The target is a sulfurtransferase: MKIEVSQYFAMKLACETDCADVYQSMLTGQQDFVLIDVRSNEAYAKSHALGAVNIPTLQISELTMAQYSKAMPIVVYCWGPGCNGATKAAYKLAQMGYQVKEMVGGIHYWEDFERYPVNRRVSQAQN

The starting binder is a nanobody, numbered sequentially along its chain: EVQLLESGGGEVQPGGSLRLSCAASGFTVSEYIMSWYRQAPGKQREWVSVINPKGKTLYAESVKGRFTISRDNAKNTLYLQMSSLRAEDTAVYYCVRPKEPDYLTLREEDVYWGQGTLVTVKP

The two are predicted to dock like this:
Amino acid sequence: MKIEVSQYFAMKLACETDCADVYQSMLTGQQDFVLIDVRSNEAYAKSHALGAVNIPTLQISELTMAQYSKAMPIVVYCWGPGCNGATKAAYKLAQMGYQVKEMVGGIHYWEDFERYPVNRRVSQAQN
Amino acid sequence: EVQLLESGGGEVQPGGSLRLSCAASGFTVSEYIMSWYRQAPGKQREWVSVINPKGKTLYAESVKGRFTISRDNAKNTLYLQMSSLRAEDTAVYYCVRPKEPDYLTLREEDVYWGQGTLVTVKP
């Protein structure tokens, strides 16, 4: 397969989004995708991006995705750049026929760097 | 000079209501994405709610349906109407403004914080 530099970046723009664009879509009311945290249930419960649902990568299947039409765009994230879990999840979802993008930066960039809003489901340890 | 002055905190019984105010000076409230945060003793600061310049609001799941963020542009003041208060809502509440009007970041060095107002919900 022959890949030109411009084709590479066109595919990158088609397959990725970033934390700022995701957060801005929430603020403007223009979110047209499902945001999926593909980390473990424990990591999700501790802290996850505003509006995210949890489907760990290993649990992605026709059964767990049955609630979503193939026409529903999906955005996935994991821990961040040091983790390829979101890429693996995006690959599985694309093979199943979903329109998917990876949110670059993951929860580390979302919460730890930008301090964007998160939800929590468990009592946090004292700091 | 940017100033954010929170008020309206106090002691309430469970199920009670309070309205917090954040009087702003040095800028126009409606030009910024404005947020409320809270910090319980020994806990990390927690996002509560946000309002954008067009009036779109978002809430933390823990307060959705009980708290309402709003603003009065004539008074240049941000509000948080709190109802059905619970013991877990006990915290110091802060209003927060990004340093630039188009910043989405909420990093501490990139935002202005008020001094906070204490809300105590009795057990």
């Amino acid at each position: 397969m022959k890949i030109e530099v411009s084709q590479y970046f066109a595919m990158k723009l088609a397959c990725e989004t970033d934390c700022a664009d995701v957060y801005q879509s929430m603020l403007t009311g223009q979110q047209d995708f499902v945001l999926i945290d593909v980390r473990s249930n424990e990591a999700y419960a501790k802290s996850h991006a505003l509006g995210a649902v949890n489907i760990p990568t290993l649990q992605i299947s026709e059964l767990t995705m049955a609630q979503y039409s193939k026409a529903m765009p999906i955005v996935v994230y994991c821990w961040g750049p040091g983790c390829n879990g979101a890429t693996k999840a995006a690959y599985k979802l694309a093979q199943m026929g979903y329109q998917v993008k990876e949110m670059v930066g993951g929860i580390h960039y979302w919460e730890d760097f930008e301090r964007y809003p998160v939800n929590r489901r468990v009592s946090q340890a004292q700091n | 000079e940017v100033q954010l002055l929170e008020s309206g905190g106090g002691e309430v019984q469970p199920g009670g209501s309070l309205r917090l105010s954040c009087a702003a000076s040095g800028f126009t409230v409606s030009e910024y994405i404005m947020s409320w945060y809270r910090q319980a003793p020994g806990k990390q600061r927690e996002w509560v709610s946000v309002i954008n310049p067009k009036g779109k609001t978002l809430y933390a799941e823990s307060v959705k349906g009980r708290f309402t963020i709003s603003r009065d542009n004539a008074k240049n003041t941000l509000y948080l109407q709190m109802s059905s208060l619970r013991a877990e809502d006990t915290a110091v509440y802060y209003c927060v403004r990004p340093k630039e009007p188009d910043y989405l970041t909420l990093r501490e060095e990139d935002v202005y914080w008020g001094q906070g107002t204490l809300v105590t919900v009795k057990p």

All structures and effects on binding described here are computed predictions, not laboratory measurements.

## Round 1: K56F and L58N

By the model's reckoning, the K56F/L58N variant binds far more weakly than its parent, the best design so far. In the binder's CDR2 loop, Leu58 rests against target Met26, Leu27 and Leu50, while Lys56 only grazes the target. The variant has no reliable pose. Polar asparagine probably suits that greasy patch poorly, though the two substitutions cannot be judged separately.

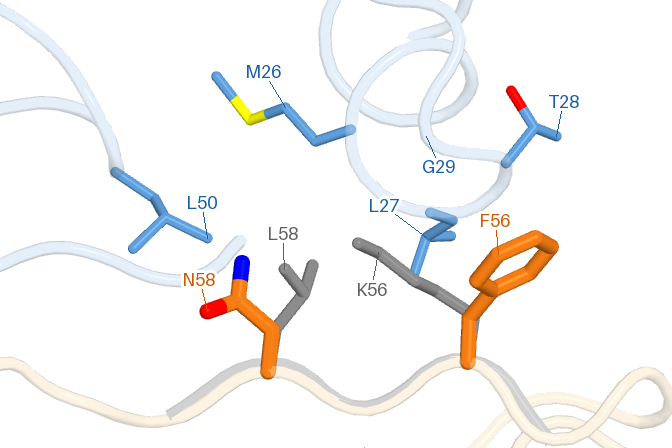
K56F and L58N on the parent's pose near target Met26, Leu27, Gly29 and Leu50, with old side chains gray, new ones orange and target residues blue. Throughout, dashed lines are the polar contacts of just the one model drawn; the discussion ignores those that don't recur across predictions.

## Round 2: Y103W and T105V

Y103W with T105V brings a large decrease in predicted binding. In the binder's CDR3, Tyr103 has no lasting target contact, but Thr105 hydrogen-bonds to target Glu114. Valine has threonine's shape without its hydroxyl, so losing that bond is a likely cause, although the tryptophan may contribute.

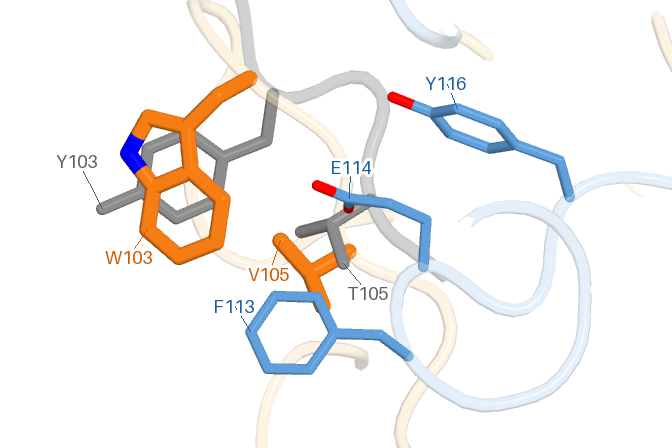
Y103W and T105V on the parent's pose, near target Phe113, Glu114 and Tyr116.

## Round 3: D110T

With D110T, computed affinity falls below the parent's. Binder Asp110, in CDR3, makes no consistent contact with the target, and the variant cannot be placed confidently. The contacts do not explain this loss.

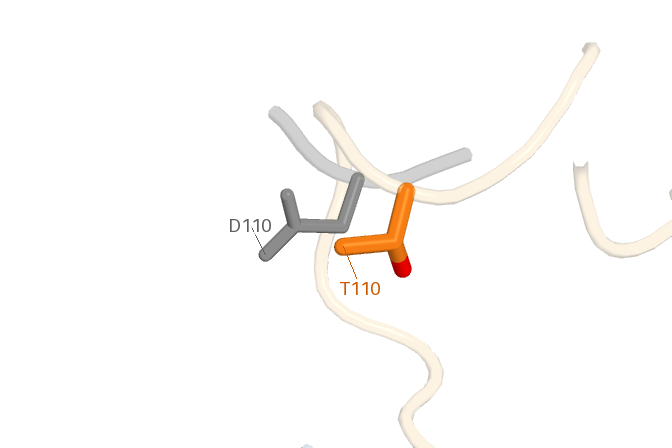
D110T, with no target residue close enough to draw.

## Round 4: L58V

The L58V variant seems, in the model, to bind far less strongly than the parent. Valine is still hydrophobic, but it is shorter and branches closer to the backbone. Leucine's reach therefore appears to matter for covering target Met26, Leu27 and Leu50.

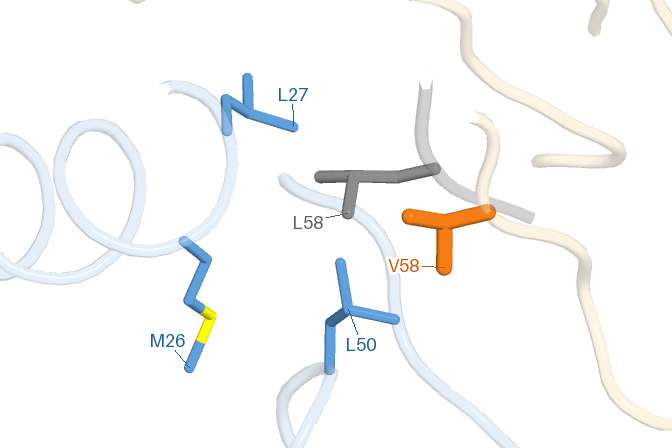
L58V beside target Met26, Leu27 and Leu50.

## Round 5: V50W, N52T and T105R

Combining V50W, N52T and T105R is very harmful to predicted binding. In the parent's CDR2, Val50 touches target Leu27 and Asn52 hydrogen-bonds to that residue's backbone. Tryptophan may crowd this spot, while arginine removes the hydroxyl that bonds to target Glu114. No dependable pose emerges, and no single substitution can be blamed.

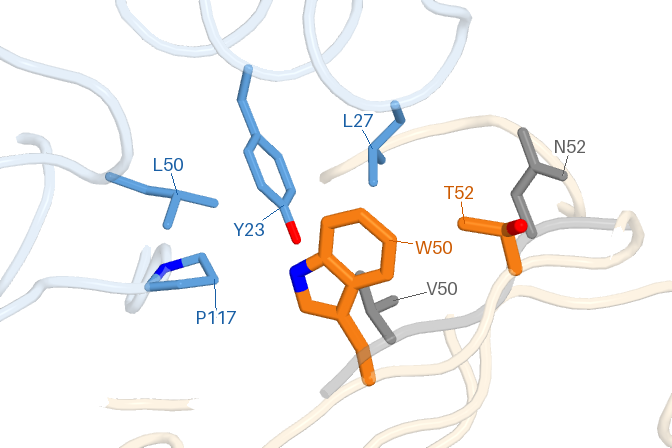
V50W and N52T near target Tyr23, Leu27, Leu50 and Pro117.

## Round 6: L58M and R107E

Given L58M and R107E, the variant is expected to fall far short of the parent in binding. Binder Arg107, in CDR3, lies against target Phe113 and Glu114 and hydrogen-bonds to the Phe113 backbone. A glutamate here could be repelled by Glu114, and methionine may also fit the patch around target Leu27 less well than leucine.

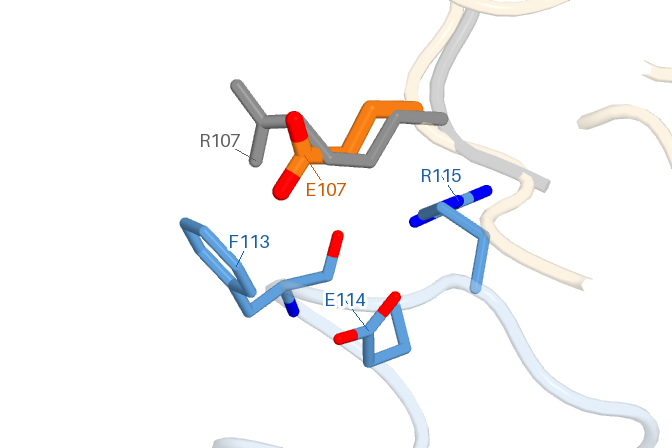
R107E on the parent's pose, near target Phe113, Glu114 and Arg115.

## Round 7: R107M

The model rates the R107M variant a far weaker binder than the parent. Methionine offers a long chain to target Phe113 and Glu114, but lacks arginine's positive charge and side-chain hydrogen-bond donors. Packing alone is apparently not enough here.

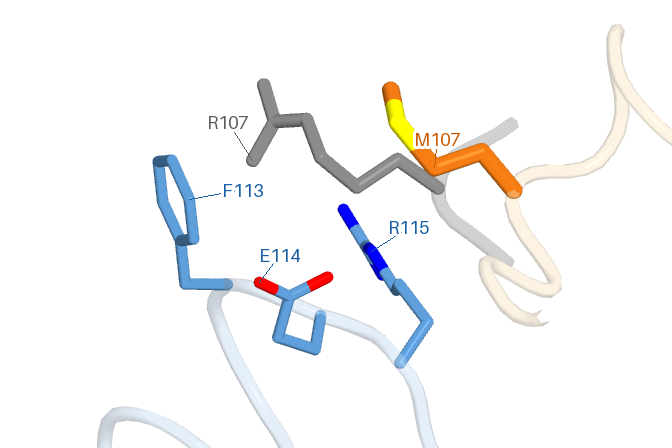
R107M beside target Phe113, Glu114 and Arg115.

## Round 8: L104V

For L104V, the computed change in binding is a large decrease. Binder Leu104, in CDR3, nestles among target Ala20, Tyr23, Gln24 and Tyr116, bridging a helix and a loop. The shorter valine probably cannot span both.

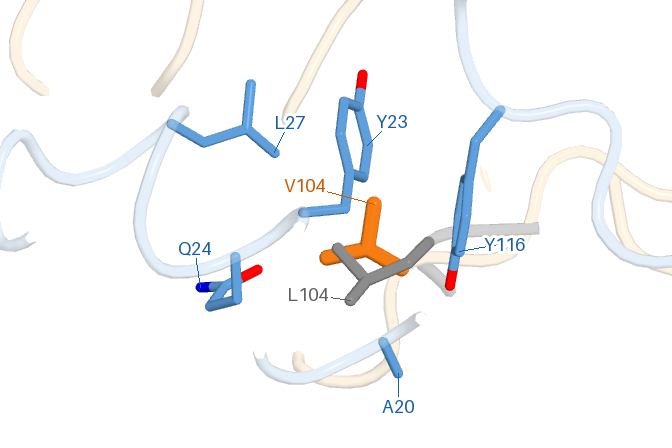
L104V among target Ala20, Tyr23, Gln24 and Tyr116.

## Round 9: N52V

With N52V, predicted affinity rises, and the variant becomes the parent. Binder Asn52 hydrogen-bonds to the backbone of target Leu27, whereas Val52 packs against that residue. A nonpolar contact may more than repay the lost bond, since a polar group must shed water before it can bond to a partner.

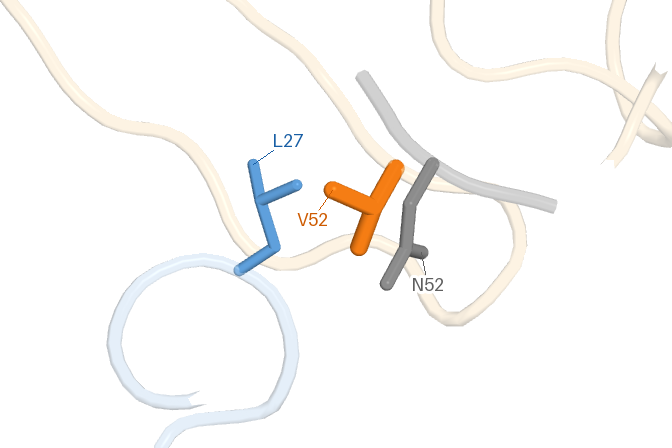
N52V beside target Leu27.

## Round 10: V29F and I33V

The V29F/I33V variant appears, in the model, to bind less strongly than the new parent. In the binder's CDR1, position 29 has no stable target contact with either side chain, and Val33 loses isoleucine's faint touch on target Leu27. Phenylalanine might disturb the loop, but these contacts do not settle the cause.

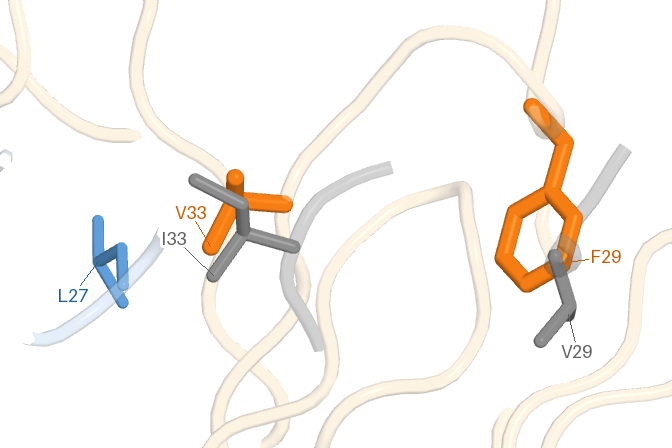
V29F and I33V, shown with target Leu27.

## Round 11: L104W, T105A and R107M

Together, L104W, T105A and R107M severely harm modelled binding. Tryptophan may be too bulky beside target Tyr23 and Tyr116, and alanine has no hydroxyl for target Glu114. R107M is already very costly alone in round 7, so this result says little about the other two.

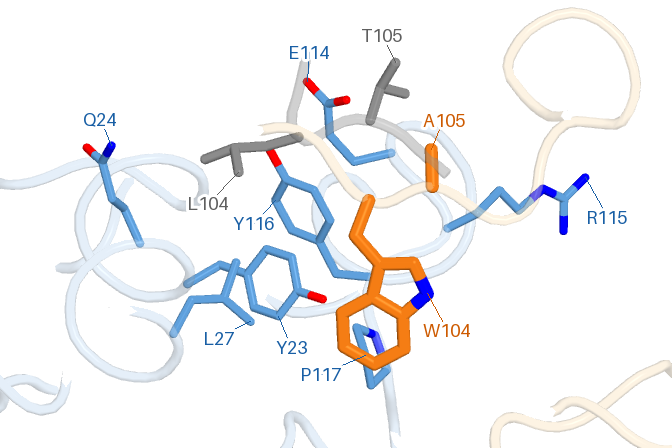
L104W and T105A on the parent's pose, near target Tyr23, Gln24, Glu114 and Tyr116.

## Round 12: L104W and L106F

With L104W and L106F, binding is expected to trail the parent's by a wide margin. Binder Leu106, in CDR3, forms a backbone-to-backbone hydrogen bond with target Glu114 and leans on target Arg115 and Pro117. Two larger rings could push the loop out of position, though there is no trustworthy pose to confirm this.

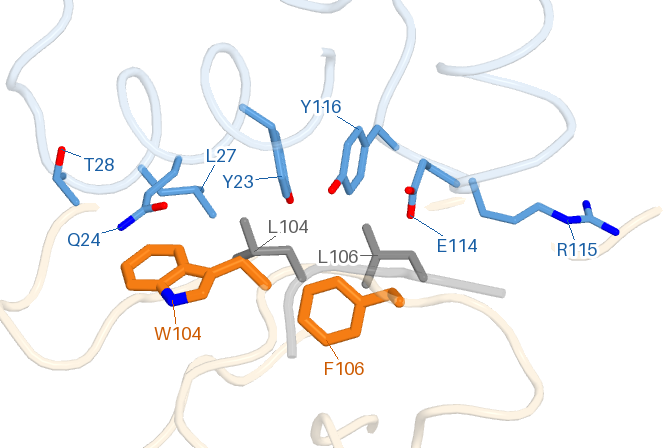
L104W and L106F near target Tyr23, Gln24, Glu114, Arg115 and Tyr116.

## Round 13: I33V, V52N and Y103Q

By the model's estimate, the I33V/V52N/Y103Q variant is a stronger binder than the parent, and all three substitutions carry forward. Binder Asn52 regains its bond to the backbone of target Leu27, which position 33 brushes both before and after. Neither Tyr103 nor Gln103 engages the target steadily.

The contacts leave the gain unexplained. This set undoes round 9 and shares I33V with round 10, so a substitution's value may depend on what accompanies it.

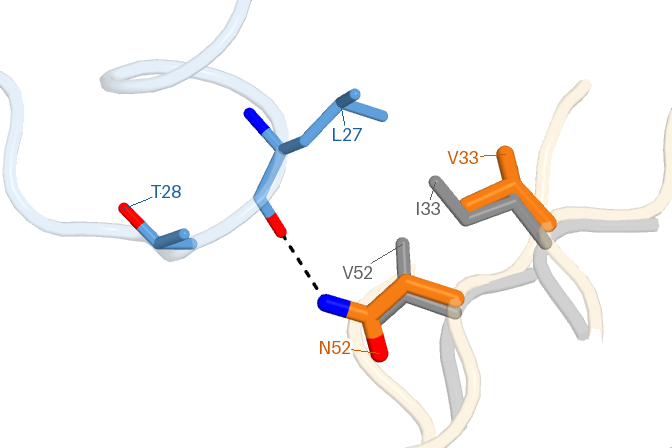
V52N and I33V near target Leu27 and Thr28.

## Round 14: L106E

L106E produces a steep drop in predicted binding. Glutamate might look like a partner for target Arg115, but the parent's leucine makes nonpolar contact with that residue and target Pro117. Burying a charge there, close to target Glu114, is probably costly.

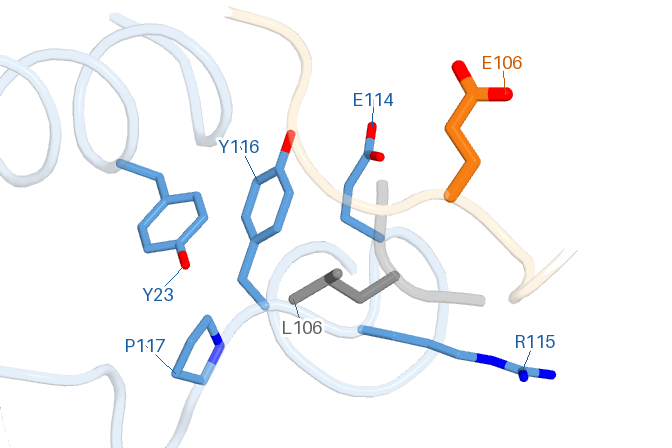
L106E beside target Glu114, Arg115 and Pro117.

## Round 15: D102N and D110T

With D102N and D110T, computed affinity rises, making this variant the parent. Neither CDR3 position holds a target contact before or after, so direct interactions offer no explanation. Removing two negative charges might alter the loop's shape or ease its approach to target Glu114. Because D110T alone hurts an earlier parent in round 3, any such benefit seems to depend on D102N or the intervening substitutions.

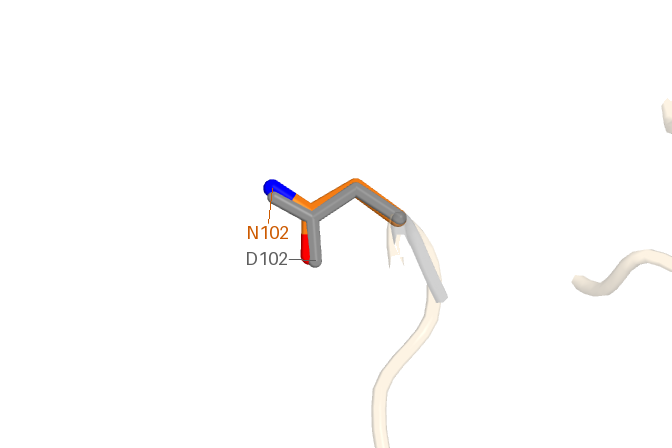
D102N, with no target residue near enough to show.

## Round 16: L106D

The L106D variant is modelled as binding far less strongly than the parent. Binder Leu106 still has its backbone bond to target Glu114 and its packing against target Arg115. Aspartate could in principle keep a backbone bond, so the loss suggests, as with glutamate, that an acidic side chain is unwelcome here.

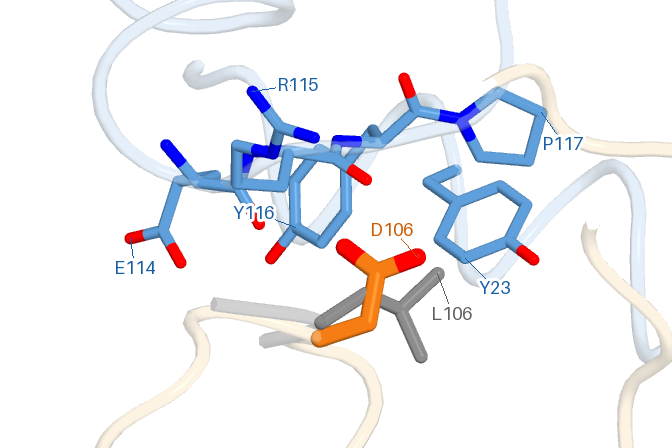
L106D beside target Glu114, Arg115 and Pro117.

## Round 17: R107S

Given R107S, the variant is expected to fall far below the parent in binding. Here binder Arg107 lies along target Phe113 and Glu114 without its earlier hydrogen bond. Serine gives up both length and charge. Read alongside the methionine and glutamate variants, this suggests that a positive charge near Glu114 matters.

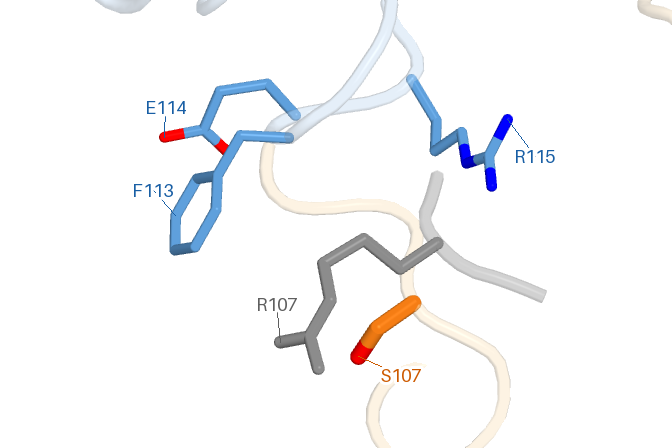
R107S beside target Phe113, Glu114 and Arg115.

## The design and its target

The best design overall comes from round 15: EVQLLESGGGEVQPGGSLRLSCAASGFTVSEYVMSWYRQAPGKQREWVSVINPKGKTLYAESVKGRFTISRDNAKNTLYLQMSSLRAEDTAVYYCVRPKEPNQLTLREETVYWGQGTLVTVKP

It differs from the start by I33V, D102N, Y103Q and D110T. It is predicted to bind far better than the start, with moderate confidence in the modelled interface.

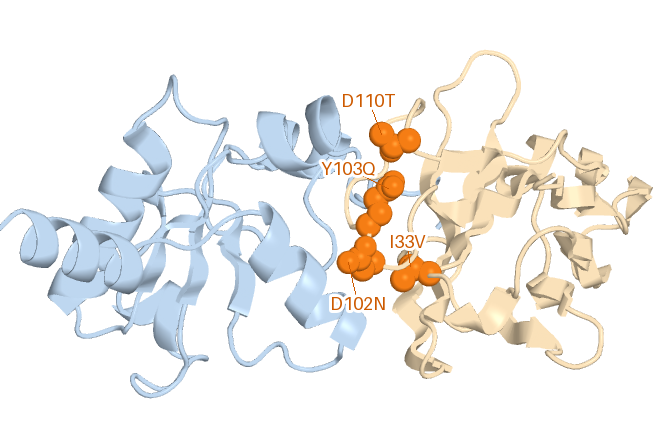
The whole final complex, with the target pale blue, the binder pale orange and side chains that differ from the start as orange spheres.

The predictions favor a binder that holds two neighboring areas of this target. Around target Met26 and Leu27, they favor hydrophobic CDR2 side chains, with Val50 retained and a full-length leucine at 58. Binder position 52 accepts either hydrogen-bonding asparagine or nonpolar valine, and Lys56 rests on target Gly29.

Toward target residues 113 to 117, they favor an intact CDR3 run: Leu104 to fill the space by target Tyr23 and Tyr116, the Thr105 hydroxyl for target Glu114, nonpolar Leu106 against target Arg115, and long, positive Arg107 along target Phe113 and Glu114. The binder's framework adds contacts that no round tests, with Trp47 against target Leu50 and Pro117, Gln44 bonding to target Arg120, and the Glu61 backbone bonding to target Asn119.

The predictions argue against shortening binder Leu58 or Leu104, placing an acid at 106, or replacing Arg107. Bulky rings at 50, 104 and 106 and loss of the Thr105 hydroxyl also look unfavorable, though these appear only in combinations. The predicted gains that persist come from keeping the central contacts and changing groups of residues around them.